Antibody mutations against a Streptomycetaceae heavy-metal-associated domain

This site asks a binder to handle both signs of charge and some nonpolar surface within a small area. A helix presents a lysine and an arginine, the neighbouring loop and strand present aspartates, and between them lie alanines, leucines and glycines. The target is a heavy-metal-associated domain-containing protein from Streptomycetaceae, possibly a single domain of it, and the binder is an antibody Fv.

Target sequence: MSCCSTDGNCSTATATPTGDDGTTSVYTVSGMTCGHCKATLTREIGALDGVLAVDVDLDSGRVAVTTAGEADDALIAKTVDEAGYELTGRTA

Starting Fv: VH: EVQLVESGGVLVKPGGSLKLSCAASGFTFSEYPMSWVRQTPEKRLEWVATISQSGSNIYYTDDVKGRFTVSRDNARNNLFLQMSHLRSEDTGIYYCSRNLTYLTFEFWGRGTTLTVSS VL: DIQMTQSPTSLSVSVGETVTITCRISENVNDRVAWYQQKEGKSPQLLVYAADLLEDGVPSRFSGSGSGTQYSLKINSLQSEDFGNYYCQHDYGGTATFGGGTKVEIK

Computed backbone of the complex, before any changes:
């Protein structure tokens, strides 16, 4: 099996602005071939501090990540790598 | 085995204050975002608050802003909800949740019941 | 605000029947939908997240589907332990909103 495995009011106390829109960054990820990949990436990326949403599109090989502030591209890349995939770029 | 045990729910008069606790065990507490979710007497589920792994990001539903404060003690594996200016519509069962993502409630405790009544 | 309507409000069904519960949402929520089961006297349990991903340990007779503004939970060949309340939930817009629930009970 070559795949592994998968994606919104706030009052802030001190550290984070009160906005709830988030910023969405779109990455290209190689090695995603099935729904197990969607579940793995959704869980692993979604567990990162400050990540509000993850949307994995297996057909295009893209992963959209919505974050409270600016995305930490290096941390996301490391998380994808540790899950067994490769972040190959960022398209937005 | 993931275990979440809420406590502190009692009968309180409107305008009162109360602190709920959730004791967590069976997992590395600091690695997961945590939430409070409540269930009304009519069985409706309502998200109350979410706190990130480190406590640096905190989110509340609009109805509780300015009245409730969520916090966590990662050294002692506890989640808290400090409530003030309680209203009758705050009545319900309060569940502690270990989250899959910041608003996906993967594991739920057994709940503690708060009644706000004259 | 994003409105969420869950239907039906209740179902009377027999063991072995197939059940479909629907959640309609006033805006496209980009598959940010979860489904929960709550058995009588128990806490809710996650069944499905991200519209169609099955939580670990949930029987394969449960499945989620849908996109955009309409999502469904399907229970194939309902078992006696499946009676209870079911809730959809979205987290689009940075808040969590639950549907009103569906009570599934013995016919």
């Amino acid at each position: 099996m070559s795949c592994c495995s998968t994606d919104g009011n706030c009052s802030t106390a001190t550290a984070t602005p009160t906005g709830d829109d988030g910023t969405t960054s779109v990455y290209t990820v190689s090695g995603m071939t099935c729904g197990h990949c969607k579940a793995t990436l959704t869980r692993e990326i979604g567990a990162l501090d400050g990540v509000l949403a993850v949307d994995v599109d297996l057909d295009s090989g893209r992963v959209a990540v919505t974050t409270a502030g600016e995305a930490d591209d290096a941390l996301i890349a490391k998380t994808v790598d540790e899950a067994g995939y490769e972040l190959t770029g960022r398209t937005a | 085995e993931v275990q979440l045990v809420e406590s502190g729910g009692v009968l309180v008069k409107p305008g009162g204050s109360l602190k709920l606790s959730c004791a967590a065990s069976g997992f590395t507490f600091s690695e997961y975002p945590m939430s409070w979710v409540r269930q009304t007497p009519e069985k409706r589920l309502e998200w109350v608050a979410t706190i990130s792994q480190s406590g640096s990001n905190i989110y509340y539903t609009d109805d509780v802003k300015g009245r409730f404060t969520v916090s966590r003690d990662n050294a002692r594996n506890n989640l808290f909800l400090q409530m003030s200016h309680l209203r009758s519509e705050d009545t319900g069962i309060y569940y502690c949740s270990r989250n899959l993502t910041y608003l996906t409630f993967e594991f739920w405790g057994r709940g503690t019941t708060l009644t706000v009544s004259s | 605000d994003i409105q969420m309507t869950q239907s039906p409000t209740s179902l009377s069904v027999s063991v072995g029947e197939t059940v479909t519960i629907t959640c309609r949402i006033s805006e496209n929520v980009n598959d940010r939908v979860a489904w929960y089961q709550q058995k009588e006297g128990k806490s809710p349990q996650l069944l499905v997240y991200a519209a169609d991903l099955l939580e670990d340990g949930v029987p394969s007779r449960f499945s989620g589907s849908g996109s955009g503004t309409q999502y469904s939970l399907k229970i194939n060949s309902l078992q006696s332990e499946d009676f209870g309340n079911y809730y959809c939930q979205h987290d689009y817009g940075g808040t969590a909103t639950f549907g009103g629930g569906t009570k599934v009970e013995i016919k």

All structures here are predicted, and each outcome comes from scoring their interfaces, not from measurement. HC and LC mark the antibody's heavy and light chains, numbered sequentially along each chain and not by an antibody scheme. Each mutant is compared with the parent sequence, meaning the best design up to that point.

In the starting model, CDR-H2 meets the target loop around Asp49 through HC Gln53, Ser54 and Asn57. HC Tyr59 and Tyr102 rest against target Leu52, and LC Arg32 against target Ala53. On the helix, target Arg43 forms salt bridges with HC Glu106 and LC Glu55 and is flanked by HC Leu100 and LC Tyr49. Target Lys38 pairs with LC Asp52 and lies against LC Leu53.

1. Mutating HC glutamine 53 to arginine scores far above the starting design, and this mutant becomes the parent sequence. The glutamine hydrogen-bonds to the backbone of target Ala47 and leans on target Asp49. Arginine keeps that bond, lies along target Ala47 and Leu48, and adds a backbone hydrogen bond to Asp49. The pose shifts, bringing HC Pro33 against target Ala47 and HC Ser52 against target Asp49, to which HC Ser54 also gains a backbone hydrogen bond. A long, positive side chain plausibly suits a helix end beside an acidic loop, and the closer fit of its neighbours may add to the gain.

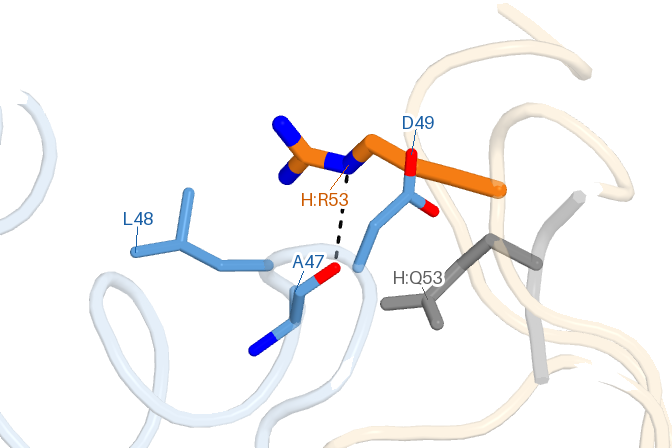
HC glutamine 53 to arginine, with the old side chain in gray, the new one in orange, and target Ala47, Leu48 and Asp49 in blue. Dashes in these pictures mark polar contacts in a single prediction; the text follows the consensus of the predictions, so the two can differ.

2. HC glutamate 31 to valine, HC glutamate 106 to tyrosine and LC glycine 93 to alanine together score far below the parent sequence. In the parent, HC Glu31 only grazes target Ala47 and LC Gly93 only grazes target Asp20, whereas HC Glu106 makes a salt bridge with target Arg43. The mutant cannot be placed reliably on the target. Losing the charge pair is a reasonable suspect, but none of the three mutations is tested alone.

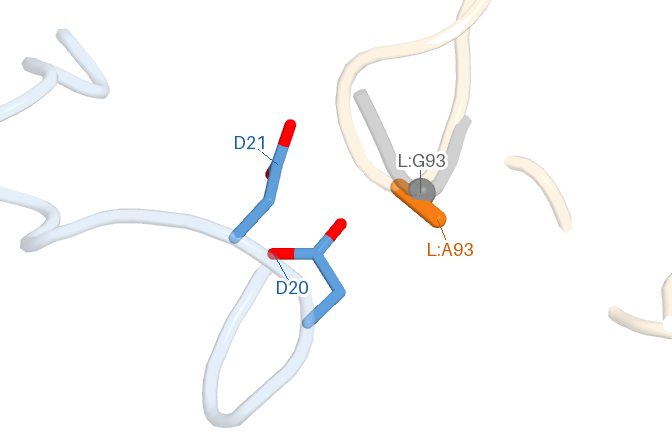
LC glycine 93 to alanine near target Asp20 and Asp21, with the mutant laid onto the parent's pose.

3. The mutant with HC serine 52 to tyrosine, HC serine 54 to histidine and LC tyrosine 92 to histidine scores far below the parent sequence. Both serines hydrogen-bond to target Asp49, and neither replacement does. HC Tyr52 spreads over target Leu48, Asp49 and Gly50 and bonds to the backbone of Val51, while HC His54 simply rests on Asp49. LC His92 loses the tyrosine's faint contact with target Pro17 and Thr18. The pose moves, and HC Arg53 lets go of target Ala47. The larger rings may push CDR-H2 out of position, which would explain why their new contacts do not pay off.

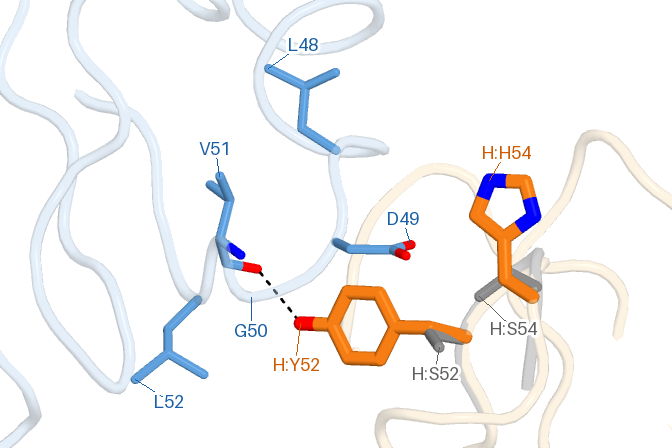
HC serine 52 to tyrosine and serine 54 to histidine beside target Leu48 through Leu52, with the parent laid onto the new pose.

4. Combining HC tyrosine 59 to proline, LC glutamate 55 to glycine and LC glycine 94 to alanine gives a mutant that scores below the parent sequence. Proline gives up the ring's contact with target Leu52, and glycine removes a salt bridge to target Arg43. LC Ala94 adds only a light touch on target Asp21 and Leu52. Elsewhere, HC Thr101 reaches target Thr42 and HC Tyr102 gains a main-chain hydrogen bond with target Gly46, but CDR-H2 loses contacts with target Asp49 and Gly50, and LC Asp31 approaches the like charge of target Asp55. The losses appear to outweigh the gains, though their separate shares are unknown.

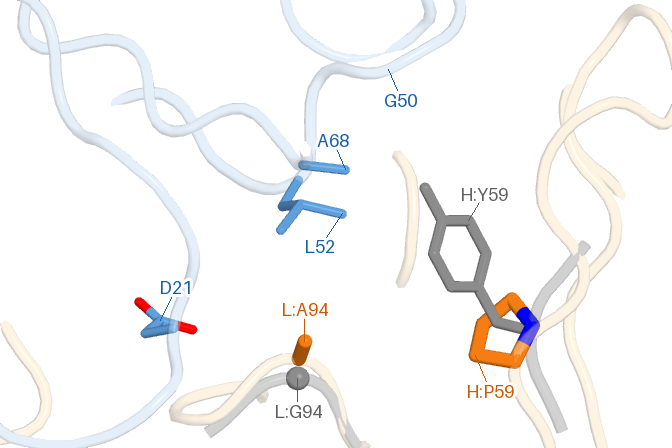
HC tyrosine 59 to proline and LC glycine 94 to alanine, with target Asp21, Gly50, Leu52 and Ala68.

5. With HC proline 33 to arginine, HC serine 56 to lysine and HC tyrosine 102 to phenylalanine, the design scores far below the parent sequence. Beforehand, HC Pro33 sits against target Ala47, HC Ser56 skims target Asp49, and HC Tyr102 lies on target Leu52. No dependable pose emerges afterwards. A long, charged arginine may fit poorly where compact proline meets an alanine, but this mutant cannot show which mutation is responsible.

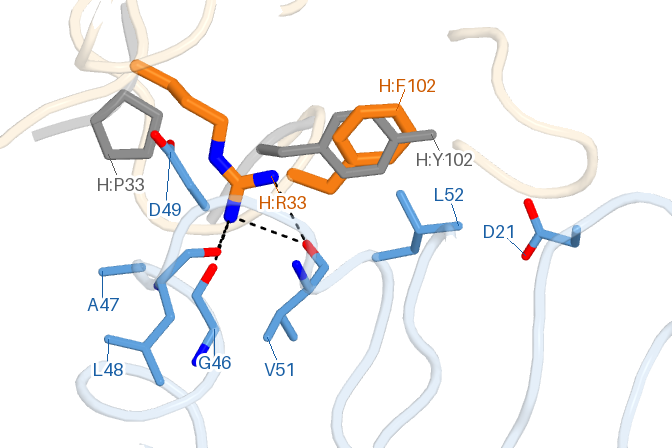
HC proline 33 to arginine and tyrosine 102 to phenylalanine, with target residues including Gly46, Ala47 and Leu52.

6. On its own, HC serine 54 to aspartate scores below the parent sequence. The backbone hydrogen bond to target Asp49 survives, but the serine's other hydrogen bond is replaced by a close approach of two carboxylates. HC Arg53 forms a salt bridge with target Asp49 and loses its bond to the backbone of target Ala47. In this background, the new charge pair seems not to make up for the repulsion and the lost bonds.

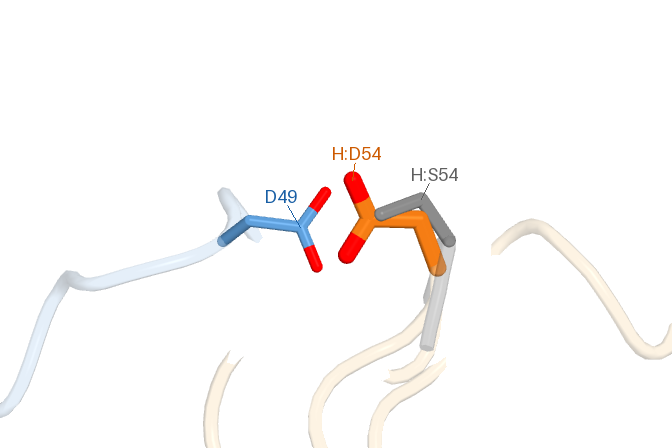
HC serine 54 to aspartate beside target Asp49.

7. LC glycine 93 to arginine scores about level with the parent sequence and is not carried forward. The glycine has marginal contact with target Asp20, and the arginine makes a backbone hydrogen bond to target Asp21. No salt bridge appears with either acid, which suggests that a positive charge merely placed near this loop adds little.

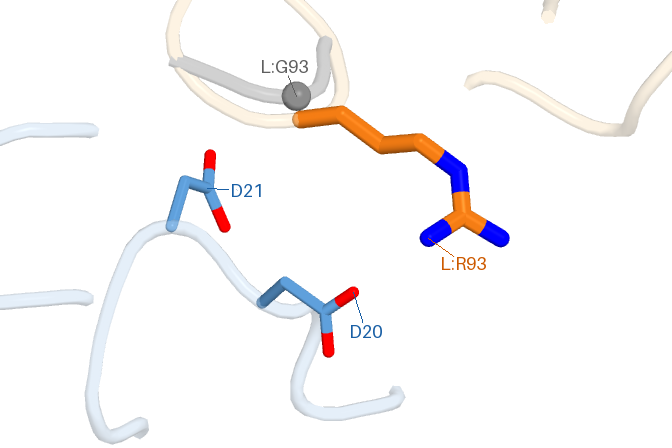
LC glycine 93 to arginine beside target Asp20 and Asp21.

8. HC glutamate 106 to aspartate, LC glutamate 55 to leucine and LC tyrosine 92 to threonine, made together, score far below the parent sequence. Both glutamates form salt bridges with target Arg43 in the parent, while LC Tyr92 just brushes target Pro17 and Thr18. The mutant's placement is too uncertain to read contacts from. Shortening one acid and making the other nonpolar probably leaves target Arg43 poorly compensated, although the effects are not separated.

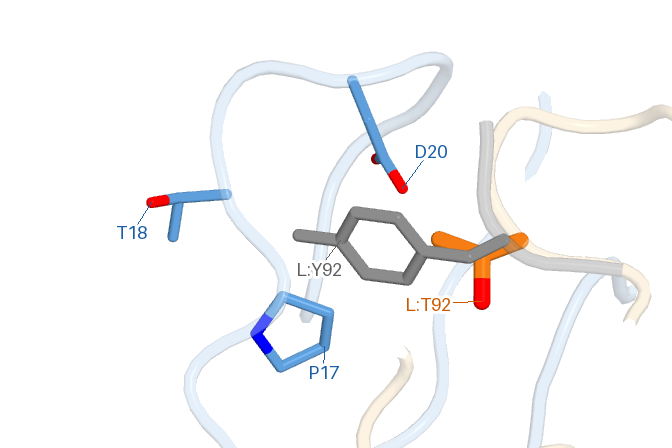
LC tyrosine 92 to threonine near target Pro17, Thr18 and Asp20, with the mutant laid onto the parent's pose.

9. Changing HC tyrosine 102 to aspartate scores far below the parent sequence. The CDR-H3 ring lies against target Leu52, and with aspartate in its place the prediction finds no reliable complex. Because this is a single mutation, the loss belongs to this position. The likely reason is that a short carboxylate cannot cover a leucine and is costly to remove from water.

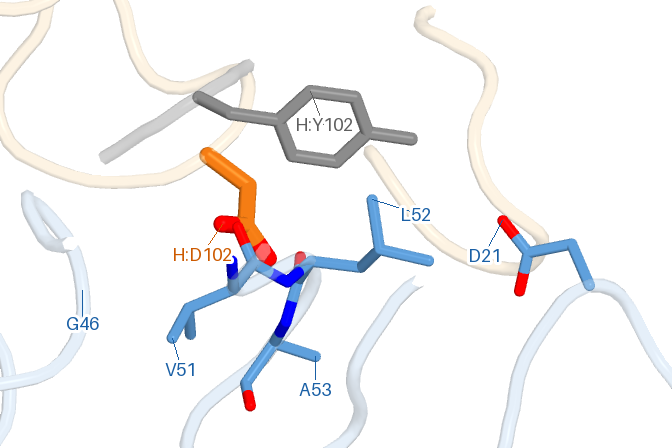
HC tyrosine 102 to aspartate near target Gly46, Val51, Leu52 and Ala53, with the mutant laid onto the parent's pose.

10. The HC serine 52 to asparagine mutant scores far below the parent sequence. Asparagine touches and hydrogen-bonds to target Asp49 just as serine does, but the pose shifts and HC Asn57 loses its bond to the backbone of target Gly50. These contacts do not explain so large a drop. One possibility is that the position has room only for a very small side chain.

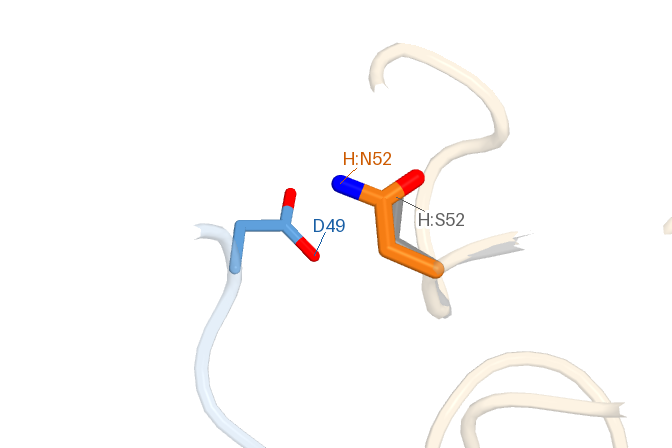
HC serine 52 to asparagine beside target Asp49, with the parent laid onto the new pose.

11. HC asparagine 57 to threonine scores above the parent sequence and is carried forward. The asparagine's hydrogen bond to the backbone of target Gly50 gives way to glancing contacts with target Gly50, Leu52 and Ala68. As the pose adjusts, HC Thr101 settles on target Thr42 and LC Arg32 leaves target Ala53. The local contacts offer no clear reason for the gain, so it may come from how the whole Fv sits.

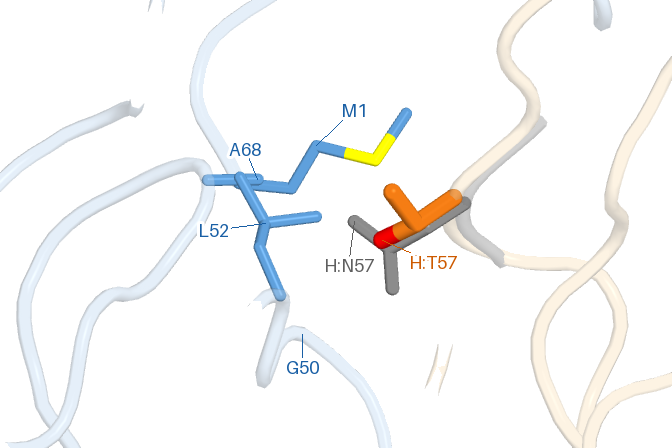
HC asparagine 57 to threonine near target Gly50, Leu52 and Ala68, with the parent laid onto the new pose.

12. Mutating HC arginine 53 to tryptophan scores far below the parent sequence. Tryptophan keeps the contact and backbone hydrogen bond with target Asp49, but neither bonds to target Ala47 nor lies along Ala47 and Leu48. In the shifted pose, HC Ser56 gains a hydrogen bond to target Asp49, while HC Ser52 fits less closely against it. Bulk alone is evidently not enough here, and the arginine's flexible reach or its charge may be what counts.

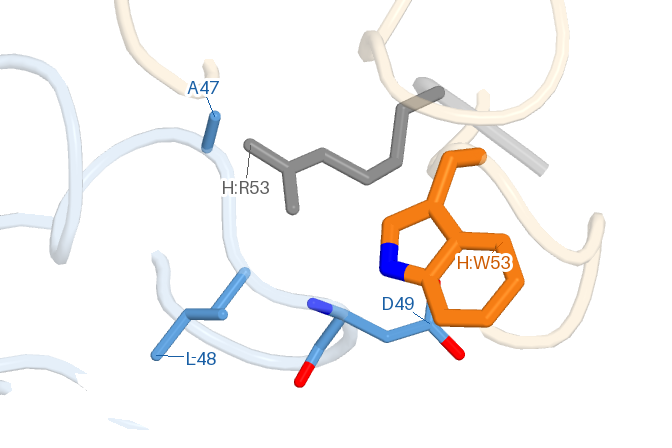
HC arginine 53 to tryptophan with target Ala47, Leu48 and Asp49.

13. A mutant carrying HC serine 52 to arginine, HC serine 56 to tyrosine and LC threonine 95 to tyrosine scores far below the parent sequence. In the parent, HC Ser52 hydrogen-bonds to target Asp49, HC Ser56 hardly reaches it, and LC Thr95 has no consistent target contact. The mutant has no trustworthy pose. Crowding at HC position 52 would agree with mutants 3 and 10, although either new tyrosine could contribute.

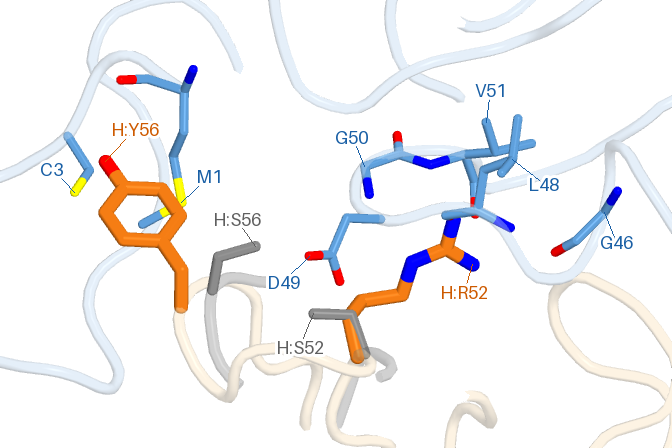
HC serine 52 to arginine and serine 56 to tyrosine near target Leu48, Asp49 and Gly50, with the mutant laid onto the parent's pose.

14. Together, HC serine 54 to aspartate, HC tyrosine 102 to phenylalanine and LC tyrosine 92 to proline score above the parent sequence, and all three are carried forward. HC Phe102 stays on target Leu52 and gains a main-chain hydrogen bond with target Gly46, so the hydroxyl appears dispensable. LC Pro92 drops a faint contact with target Asp21, and the shifted pose returns LC Arg32 to target Ala53. As in mutant 6, HC Asp54 sits near the like charge of target Asp49, and HC Arg53 trades its bond to target Ala47 for a salt bridge with Asp49. HC Ser52 loses its hold on that aspartate. This mutant alone cannot assign the gain to any one mutation.

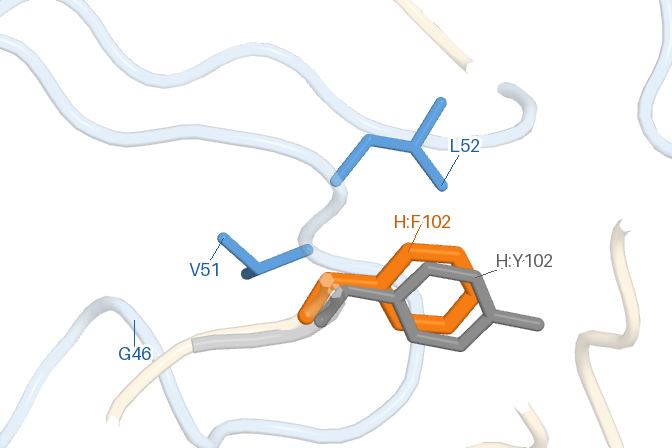
HC tyrosine 102 to phenylalanine with target Gly46, Val51 and Leu52.

15. Reverting HC aspartate 54 to serine scores on a par with the parent sequence, so the aspartate stays. HC Ser54 and Ser52 recover their hydrogen bonds to target Asp49, and HC Arg53 exchanges its salt bridge for the bond to target Ala47. The two networks seem about equivalent in this background, unlike in mutant 6. The gain in mutant 14 therefore probably comes from HC Phe102, LC Pro92 or both.

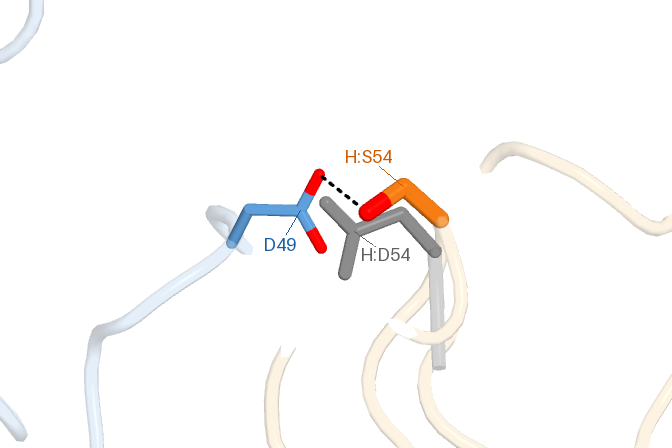
HC aspartate 54 to serine beside target Asp49.

16. With LC leucine 53 to isoleucine, the design scores about the same as the parent sequence, which keeps its leucine. The pose shifts, but either side chain lies against target Lys38 and Ala39. This CDR-L2 position appears to accept both branching patterns, presumably because they offer the helix similar nonpolar surface.

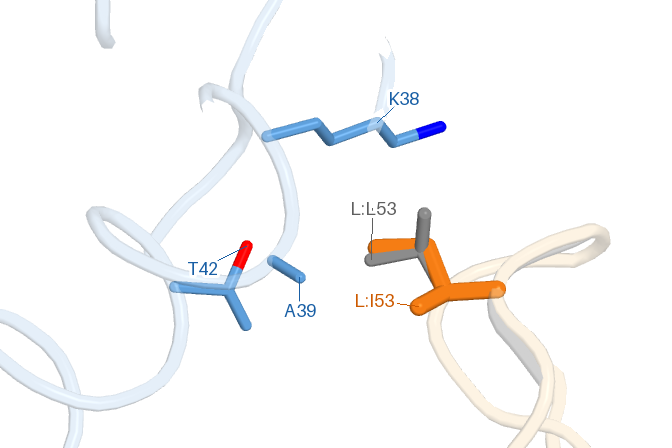
LC leucine 53 to isoleucine near target Lys38, Ala39 and Thr42, with the parent laid onto the new pose.

17. The combination of HC serine 52 to arginine, HC phenylalanine 102 to glutamate and LC tyrosine 49 to arginine scores far below the parent sequence. In the parent, HC Ser52 lightly touches target Asp49, HC Phe102 engages target Gly46 and Leu52, and the framework residue LC Tyr49 rests on target Thr42 and hydrogen-bonds to Arg43. The mutant cannot be positioned with confidence. Each mutation has a plausible cost: bulk in CDR-H2, an acid against target Leu52, and a positive charge beside target Arg43.

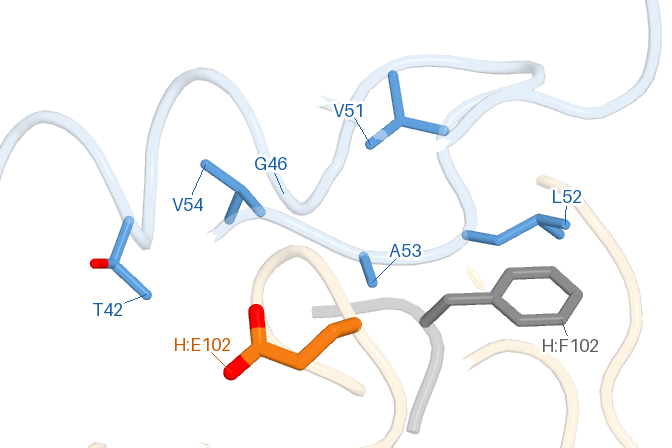
HC phenylalanine 102 to glutamate near target Thr42, Gly46 and Leu52, with the mutant laid onto the parent's pose.

The best design overall is mutant 14, which scores far above the start and has a confidently predicted interface. It carries HC glutamine 53 to arginine, HC serine 54 to aspartate, HC asparagine 57 to threonine, HC tyrosine 102 to phenylalanine and LC tyrosine 92 to proline.

Final Fv: VH: EVQLVESGGVLVKPGGSLKLSCAASGFTFSEYPMSWVRQTPEKRLEWVATISRDGSTIYYTDDVKGRFTVSRDNARNNLFLQMSHLRSEDTGIYYCSRNLTFLTFEFWGRGTTLTVSS VL: DIQMTQSPTSLSVSVGETVTITCRISENVNDRVAWYQQKEGKSPQLLVYAADLLEDGVPSRFSGSGSGTQYSLKINSLQSEDFGNYYCQHDPGGTATFGGGTKVEIK

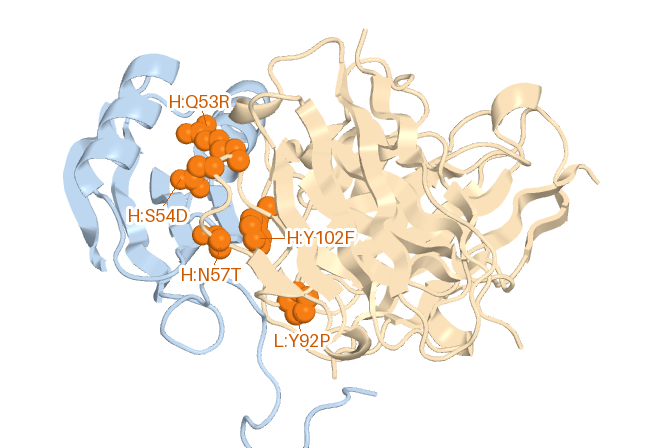
The whole final complex, with the target in pale blue, the binder in pale orange and the side chains that differ from the start as orange spheres.

At the target's Asp49 loop, the predictions favor a long, positive side chain at HC position 53, where arginine scores far above glutamine or tryptophan. They favor small neighbours around it: serine at HC 52, serine or (depending on background) aspartate at HC 54, and threonine over asparagine at HC 57. Over target Leu52 they favor aromatic rings, with phenylalanine or tyrosine at HC 102 and, less certainly, tyrosine at HC 59.

Along the helix, the best models pair target Arg43 with HC Glu106 and LC Glu55, and target Lys38 with LC Asp52, while HC Leu100, HC Thr101, LC Tyr49 and a leucine or isoleucine at LC 53 cover the surrounding surface. On the strand, LC Arg32 pairs with target Asp55. For predicted binding, the changes to avoid are enlarging HC Ser52, putting tryptophan at HC 53 and placing an acid at HC 102. Disturbing the glutamates around target Arg43 also looks unfavorable, though that evidence comes only from combined mutations.